A binder at this site on protein ninG has to cover hydrophobic side chains that lie among glutamates and lysines, on a surface made of helices and loops. Shielding the oily groups from water is favorable, but any charge buried along with them is costly unless it finds a partner.

The target sequence: MRKVYQRKCLVCKEKFTPQNNTQIVCSPSCSLEYLKKQRSKEWKEQKKVIKQSLETKSDVLRAVQIVFNTYIRLRDKDKNCVSCDKKLIGKYDAGHFFSVGAYPNLRFNENNVFGQCVHCNRDKHGNQKEYDLRLQKILSNKEYSELLESRNKPLKLTLDEVKELIYIYKEKIKELKTKN

The starting binder, a nanobody of 125 residues: AVQLQASGGGFVQPGGSLRLSCAASGFTFQKYTMGWFRQAPGKEREFVSAINALGNWTYYADSVKGRFTISRDNSKNTVYLQMNSLRAEDTATYYCAANDQVLQVSLGEEEYAYWGQGTQVTVSS

Backbone model:
Amino acid sequence: MRKVYQRKCLVCKEKFTPQNNTQIVCSPSCSLEYLKKQRSKEWKEQKKVIKQSLETKSDVLRAVQIVFNTYIRLRDKDKNCVSCDKKLIGKYDAGHFFSVGAYPNLRFNENNVFGQCVHCNRDKHGNQKEYDLRLQKILSNKEYSELLESRNKPLKLTLDEVKELIYIYKEKIKELKTKN
Amino acid sequence: AVQLQASGGGFVQPGGSLRLSCAASGFTFQKYTMGWFRQAPGKEREFVSAINALGNWTYYADSVKGRFTISRDNSKNTVYLQMNSLRAEDTATYYCAANDQVLQVSLGEEEYAYWGQGTQVTVSS
Repeated sequence: MRKVYQRKCLVCKEKFTPQNNTQIVCSPSCSLEYLKKQRSKEWKEQKKVIKQSLETKSDVLRAVQIVFNTYIRLRDKDKNCVSCDKKLIGKYDAGHFFSVGAYPNLRFNENNVFGQCVHCNRDKHGNQKEYDLRLQKILSNKEYSELLESRNKPLKLTLDEVKELIYIYKEKIKELKTKN
Repeated sequence: AVQLQASGGGFVQPGGSLRLSCAASGFTFQKYTMGWFRQAPGKEREFVSAINALGNWTYYADSVKGRFTISRDNSKNTVYLQMNSLRAEDTATYYCAANDQVLQVSLGEEEYAYWGQGTQVTVSS
């Protein structure tokens, strides 16, 4: 008598006699479970690749925002709050005129971001009416008009372009610090 | 010292083309928005075009939209202006200029810190 070949089921781990050389599970129920595991594994791998890509760009954007806001606070050192015109003393924010949430294409626009006291930026939700009035005095008519027009013009940054912004704003910070 | 050296001007017939170049030195070119302005004799200097530091956003005066194309090569520290379908009213001295801004462009000449000497463009039959 020839020895009966047995194979270990990939799902339940029980030994079985395969009916053909491609049978890797012992039963229809284990076959269904195997397919569910394969689809779940494929989905987990797709999710991992997507998550890794989003985290990489999101991490770099967050890093740029920190460096950019540091530059704005340093640029506006010893100036008044953009909206309430009180002297900036102690801690203050890099306040956006057009918010990052509503206008992500303007988040690194230097004409959209100025030194702003915490009260105006956080407690008054940006103090938008006074911000607008004073911004029209700070910017030239052409700069202000261009800022308004830019609201409707998307600016998508590639990962490499976002990384370049970190370098650029770190150098601008160094230049401001050497002047002090 | 900061230098902006504009070149590529000349004489051309209406409907012709020219490409201007502006080579930059003495500053970190990739940090600067670049612009082109022009001045005809007896007229005020006017905005032509600008490109942000990354090269991914451009702006054009209405009078040149669709005919002129601004570009930059940060590896060569050079900004270009491709001028097509030239007209007599395009006759002017063309100046390149640099502004200490990264993503936004400015239309006002007063915002530009560094200026080239210009190159003459003459469009005549």

Residues are numbered sequentially along each chain, not by an antibody scheme, and CDR1, CDR2 and CDR3 are the nanobody's binding loops. All structures and outcomes here come from computation, and none has been measured. Each candidate is made from and compared with the reference, the best design up to that point.

## Candidate 1: position 107

Should alanine in place of Leu107, a CDR3 residue that only grazes target Lys142, be considered a gain-of-binding variant?

Yes, it is predicted to gain binding, and it becomes the reference. The Ala107 backbone hydrogen-bonds to target Glu146, as does binder Ser106. The smaller side chain probably lets the loop settle against this helix.

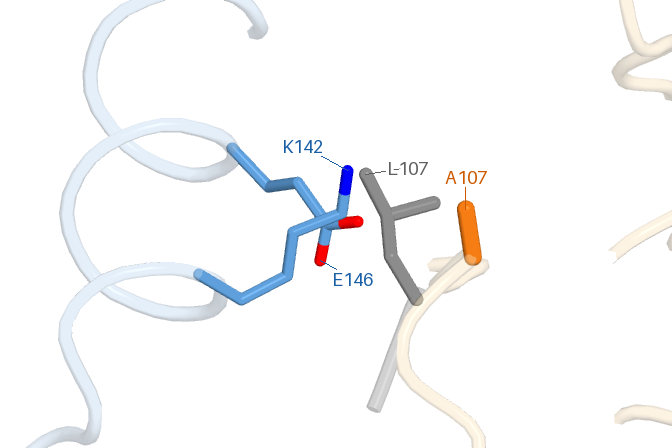
Alanine in place of Leu107 near Lys142 and Glu146, with the old side chain gray, the new one orange and target residues blue. These views use one predicted model apiece and draw its polar contacts as dashes; the text counts only contacts that most of the models share.

## Candidate 2: positions 56 and 100

In CDR2, Asn56 lies against target Glu161 and hydrogen-bonds to it, while Asp100 in CDR3 forms a salt bridge with target Lys172. How does predicted affinity change with glycine in place of Asn56 and serine in place of Asp100?

It falls. Gly56 merely brushes target Leu155, and Ser100 has a backbone hydrogen bond to Lys172 but no salt bridge. Binder Lys31 gains contact with target Glu171, apparently too little to compensate. Either replacement could be responsible.

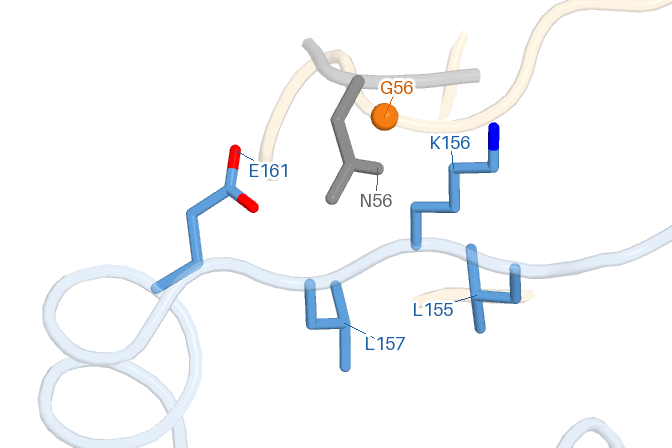
Glycine in place of Asn56, near target Leu155 and Glu161.

## Candidate 3: position 108

Gly108 in CDR3 has only faint contact with target Lys142 and Glu146. What is the net effect of alanine in its place?

No net effect on binding is predicted, so glycine stays. Ala108 rests on Lys142, and hydrogen bonds appear from the binder's Ala107 backbone to Lys142 and from binder Glu110 to target Ser140. These added contacts bring no evident advantage.

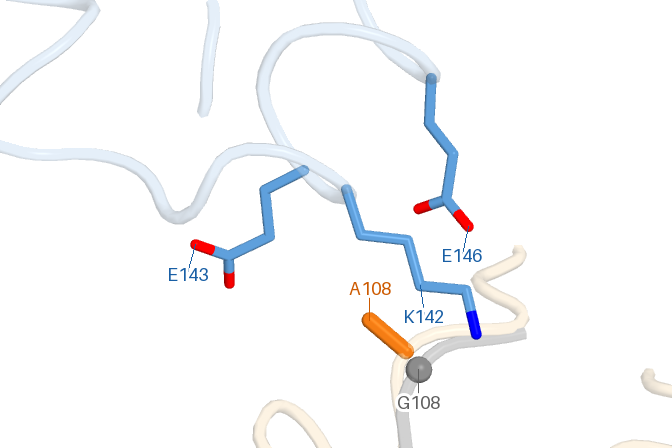
Alanine in place of Gly108, beside target Lys142, Glu143 and Glu146.

## Candidate 4: position 56

With histidine in place of Asn56, the hydrogen-bond partner of target Glu161, would the complex be more or less stable?

It is predicted to be far less stable. The binder cannot be placed reliably, so there are no new contacts to inspect. The ring may be too bulky for this spot.

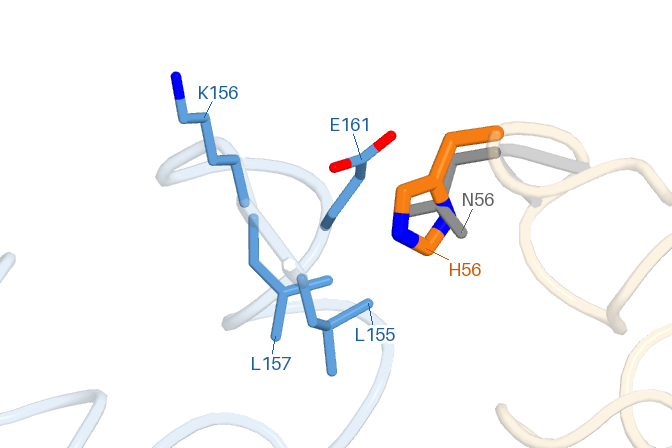
Histidine in place of Asn56, with target Leu155, Leu157 and Glu161.

## Candidate 5: position 106

Ser106 in CDR3 hydrogen-bonds to target Glu146. Does asparagine in its place count as a gain-of-binding variant?

No, it loses predicted binding. Asn106 only skims target Asn111 and Glu146, which suggests that the short hydroxyl suits this gap better than an amide. New contacts from binder Lys31, Asp100 and Glu110 do not rescue the candidate.

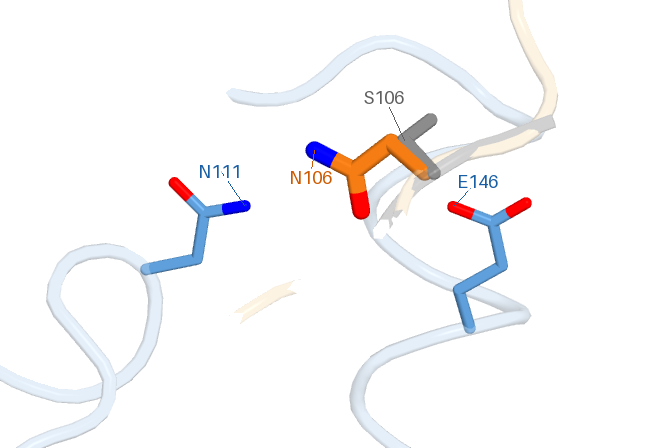
Asparagine in place of Ser106, near target Asn111 and Glu146.

## Candidate 6: positions 31 and 103

Lys31 in CDR1 touches target Ile168 and forms a salt bridge with Glu175, close to the like charge of Lys172. Leu103 in CDR3 nestles among target Phe108, Leu155 and Leu165. What is the net effect of tryptophan in place of Lys31 and phenylalanine in place of Leu103?

The result is a large loss in predicted binding, with no trustworthy bound arrangement. One or both aromatic side chains may crowd the interface, but their effects cannot be separated.

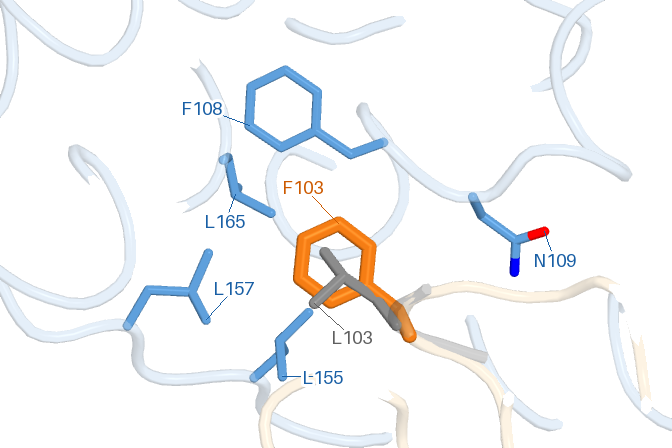
Phenylalanine in place of Leu103, among target Phe108, Leu155 and Leu165.

## Candidate 7: positions 30 and 31

Gln30 in CDR1 leans on target Tyr167 and hydrogen-bonds to it, while Lys31 sits by target Ile168, Lys172 and Glu175. Would arginine in place of Gln30 and threonine in place of Lys31 make the complex more or less stable?

The modelled complex is far more stable, and both replacements enter the reference. Arg30 forms a salt bridge with target Glu164, and Thr31 fits against target Ile168, Glu171 and Lys172. The new charge pair and the relief of repulsion from Lys172 plausibly outweigh the lost bonds, though neither replacement can be credited alone.

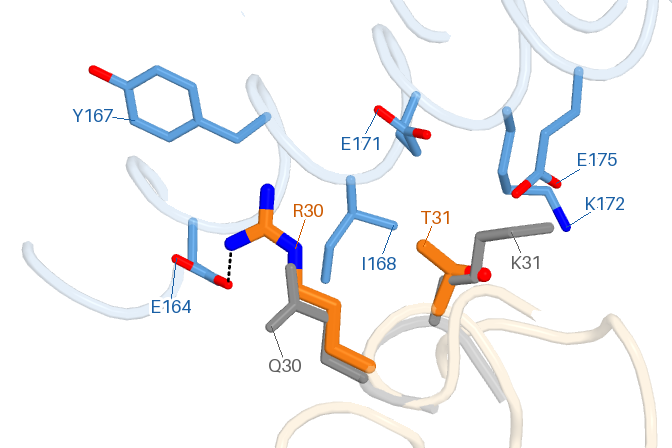
Arginine in place of Gln30 and threonine in place of Lys31, along target Glu164, Tyr167, Ile168 and Lys172.

## Candidate 8: position 57

Trp57 in CDR2 lies against target Lys153 and Leu155. Should aspartate in its place be considered a gain-of-binding variant?

Yes, it gains predicted binding and is carried forward. Asp57 forms a salt bridge with Lys153, although binder Thr31 loses touch with target Glu171. Pairing with the lysine's charge seems to be worth more than covering it with a large ring.

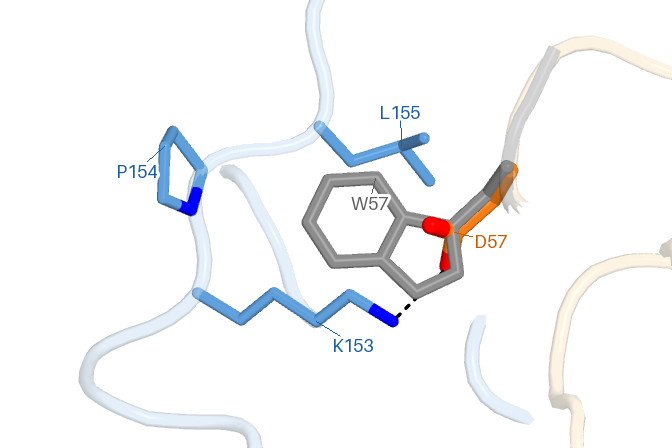
Aspartate in place of Trp57, by target Lys153, Pro154 and Leu155.

## Candidate 9: position 56

What happens to predicted affinity with proline in place of Asn56, which touches and hydrogen-bonds to target Glu161?

It drops. Pro56 still meets Glu161, but without the hydrogen bond. Binder Asp57 also loses its salt bridge, and binder Leu103 parts from target Leu155, so proline's rigid backbone may disturb the fit well beyond its own position.

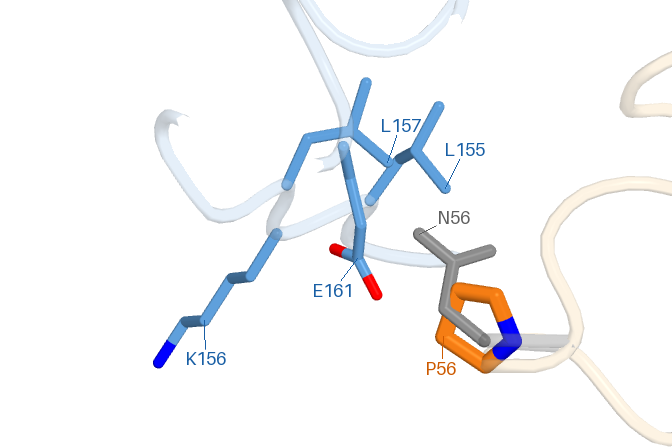
Proline in place of Asn56, near target Leu155 and Glu161.

## Candidate 10: position 102

Val102 in CDR3 is seated against target Ile168, Tyr169 and Lys172. What is the net effect on binding of leucine in its place?

A large net loss is predicted, and the binder has no dependable position on the target. Leucine is hydrophobic too, so the likely trouble is shape: its longer side chain may not fit where valine meets the helix.

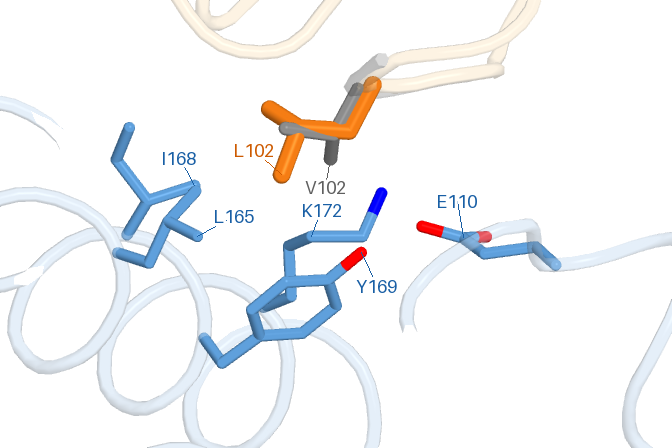
Leucine in place of Val102, with target Ile168, Tyr169 and Lys172.

## Candidate 11: positions 56 and 102

Asn56 bonds to target Glu161, and Val102 contacts target Ile168, Tyr169 and Lys172. With glycine in place of Asn56 and leucine in place of Val102, would the complex be more or less stable?

It is computed to be far less stable, again without a credible bound structure. Leucine alone does comparable damage, and glycine offers no apparent rescue.

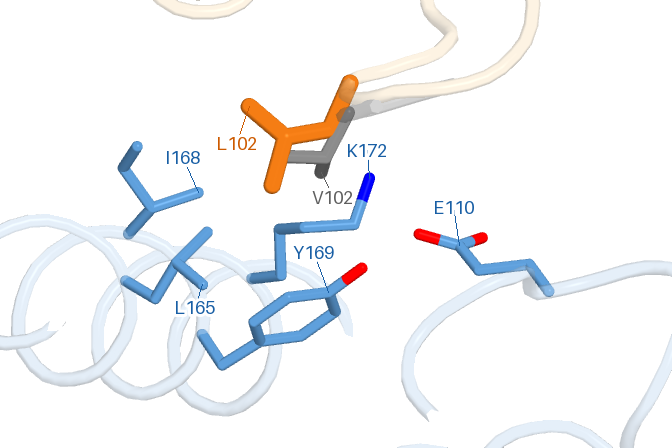
Leucine in place of Val102, near target Leu165, Ile168 and Tyr169.

## Candidate 12: positions 54 and 104

Leu54 in CDR2 spans target Glu161, Glu164 and Leu165. Gln104 in CDR3 touches target Asn109 and hydrogen-bonds to the target backbone at Phe108 and Glu110. Do isoleucine in place of Leu54 and leucine in place of Gln104 make a gain-of-binding variant?

No, the pair is predicted to lose binding. Ile54 reaches only Glu161, and Leu104 keeps Asn109 but cannot make the hydrogen bonds. Poorer packing, lost bonds or both could explain the result.

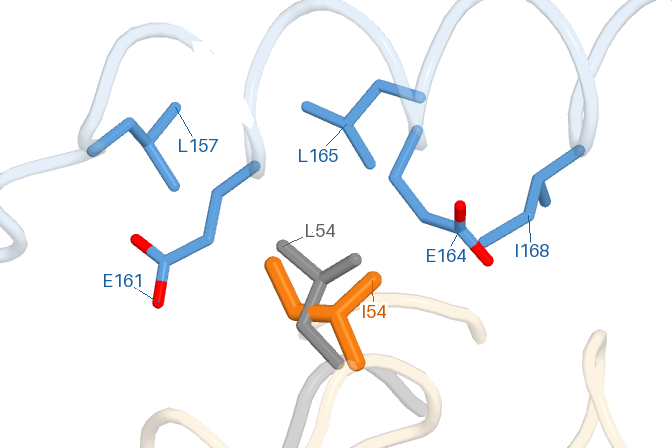
Isoleucine in place of Leu54, facing target Glu161, Glu164 and Leu165.

## Candidate 13: position 56

How does predicted affinity respond to valine in place of Asn56, the residue hydrogen-bonded to target Glu161?

It holds steady, and the reference keeps asparagine. Val56 sits against target Leu157 and Glu161, while binder Leu54 loses its contact with Glu161. Compact hydrophobic packing can apparently stand in for the hydrogen bond.

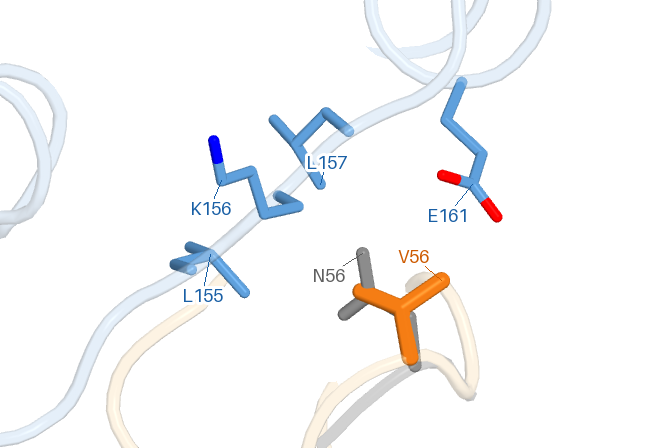
Valine in place of Asn56, beside target Leu157 and Glu161.

## Candidate 14: position 104

Gln104 bonds to the target backbone on either side of Asn109. What is the net effect of phenylalanine in its place?

There is essentially none on predicted binding, so glutamine stays. The ring lies across target Leu106, Phe108, Asn109 and Leu155, and binder Glu110 gains a hydrogen bond to target Ser140. The broader packing probably repays the loss of glutamine's bonds.

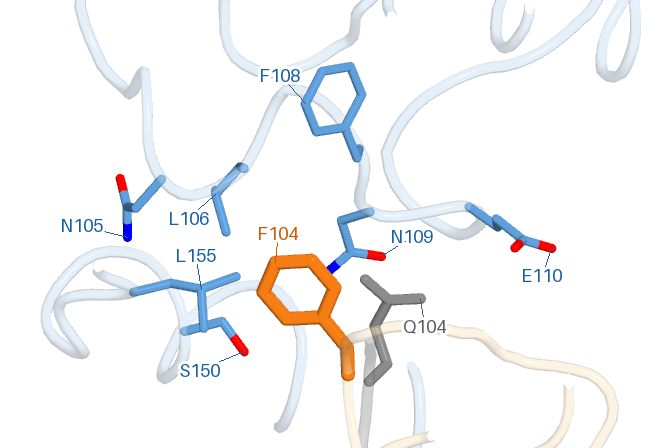
Phenylalanine in place of Gln104, among target Leu106, Phe108, Asn109 and Leu155.

## Candidate 15: positions 28 and 30

In CDR1, Thr28 hydrogen-bonds to target Glu175 and Arg30 pairs with target Glu164. Would histidine in place of Thr28 and tryptophan in place of Arg30 leave the complex more or less stable?

It is expected to be less stable. The binder docks differently, with His28 against target Thr70 and Trp30 hydrogen-bonded to that same residue. The original links to the glutamates may help set the binder's orientation.

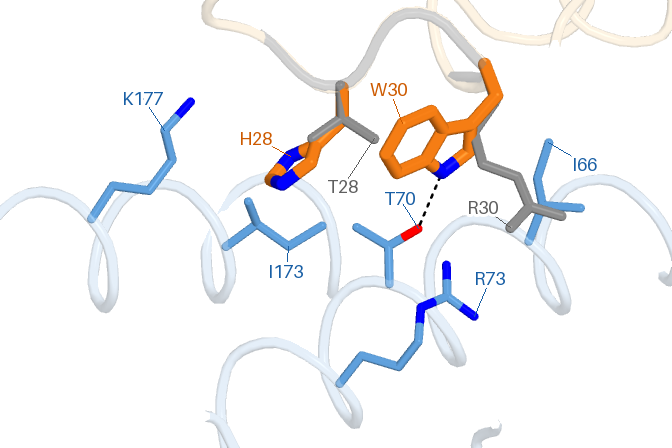
Histidine in place of Thr28 and tryptophan in place of Arg30 near target Ile66, Thr70 and Arg73, with the old binder laid onto the new pose.

## Candidate 16: position 56

Asn56 rests on target Glu161 and hydrogen-bonds to it. Is glycine in its place, with no other replacement, a gain-of-binding variant?

No, predicted binding weakens. Gly56 hardly reaches Glu161, and binder Leu103 loses contact with target Leu155. With no side chain, glycine supplies neither asparagine's bond nor valine's packing, which likely explains the loss.

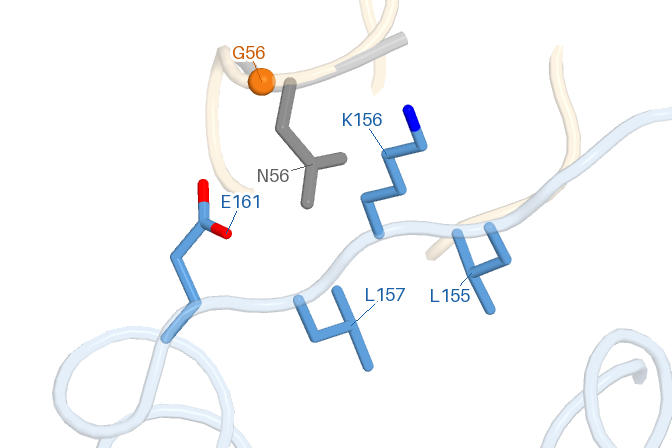
Glycine in place of Asn56, with target Leu155, Leu157 and Glu161.

## Candidate 17: position 31

Thr31 contacts target Ile168 and Lys172. What change in predicted affinity follows from glutamine in its place?

It stays about level, and threonine is retained. Gln31 hydrogen-bonds to target Glu171 and Glu175 and still touches Lys172, while binder Arg30 gains a salt bridge with Glu171. Losing the Ile168 contact and stripping water from polar groups may cancel these gains.

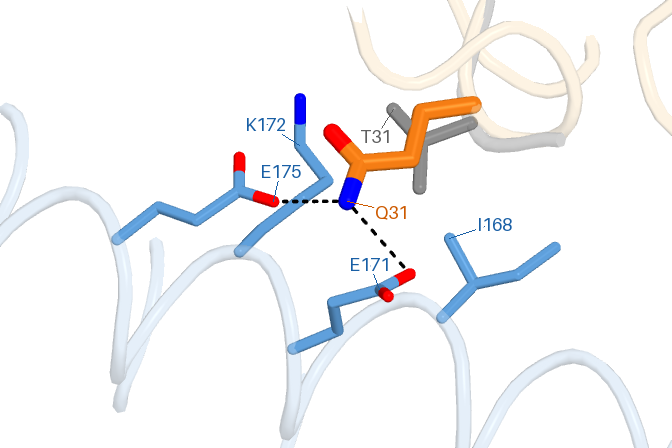
Glutamine in place of Thr31, near target Ile168, Glu171, Lys172 and Glu175.

## Candidate 18: position 111

Glu111 in CDR3 hydrogen-bonds to target Ser140 and lies against target Glu143, which is also negative. What is the net effect of serine in its place?

A net gain in binding is predicted, and this candidate becomes the reference. Ser111 hydrogen-bonds to Glu143, probably turning a repulsion into an attraction. Binder Glu110 now touches and bonds to Ser140, and binder Val102 adds a backbone hydrogen bond to the target's own Glu110.

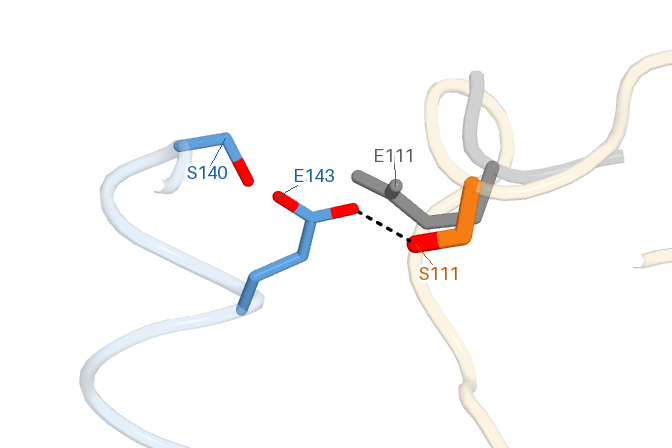
Serine in place of Glu111, beside target Ser140 and Glu143.

## What does this target want from a binder?

Candidate 18 is the best design overall, with far better predicted binding than the start. It carries the replacements Arg30, Thr31, Asp57, Ala107 and Ser111.

Its sequence: AVQLQASGGGFVQPGGSLRLSCAASGFTFRTYTMGWFRQAPGKEREFVSAINALGNDTYYADSVKGRFTISRDNSKNTVYLQMNSLRAEDTATYYCAANDQVLQVSAGEESYAYWGQGTQVTVSS

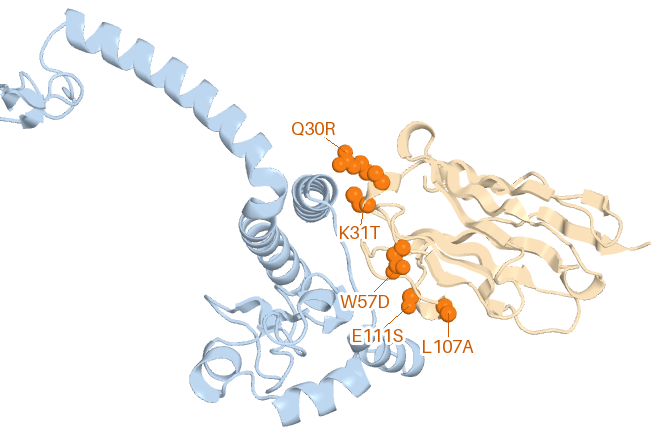
The whole final complex, with the target pale blue, the binder pale orange and the side chains that differ from the start as orange spheres.

The predictions favor a closely fitted hydrophobic center, with binder Leu54, Val102 and Leu103 covering target Phe108, Leu155, Leu165, Ile168 and Tyr169. Beside it, binder position 56 does best with compact asparagine or valine, and position 104 accepts either glutamine's hydrogen bonds or phenylalanine's packing.

Around that center, they favor complementary charges and small side chains. Binder Arg30 and Asp100 pair with target Glu164 and Lys172, while binder Thr28, Ser106 and Ser111 hydrogen-bond to target glutamates. Threonine suits position 31, as glutamine does, and alanine suits 107. Aspartate is preferred to tryptophan at 57, although its salt bridge is not among the final design's contacts.

They argue against leucine at 102, asparagine at 106, and glycine, proline or histidine at 56. Aromatic residues at 28, 30, 31 and 103 and isoleucine at 54 are suspect, though they appear only in paired replacements. Like charges facing target Glu143 or Lys172 also seem best avoided, and extra contacts alone are no assurance of better predicted binding.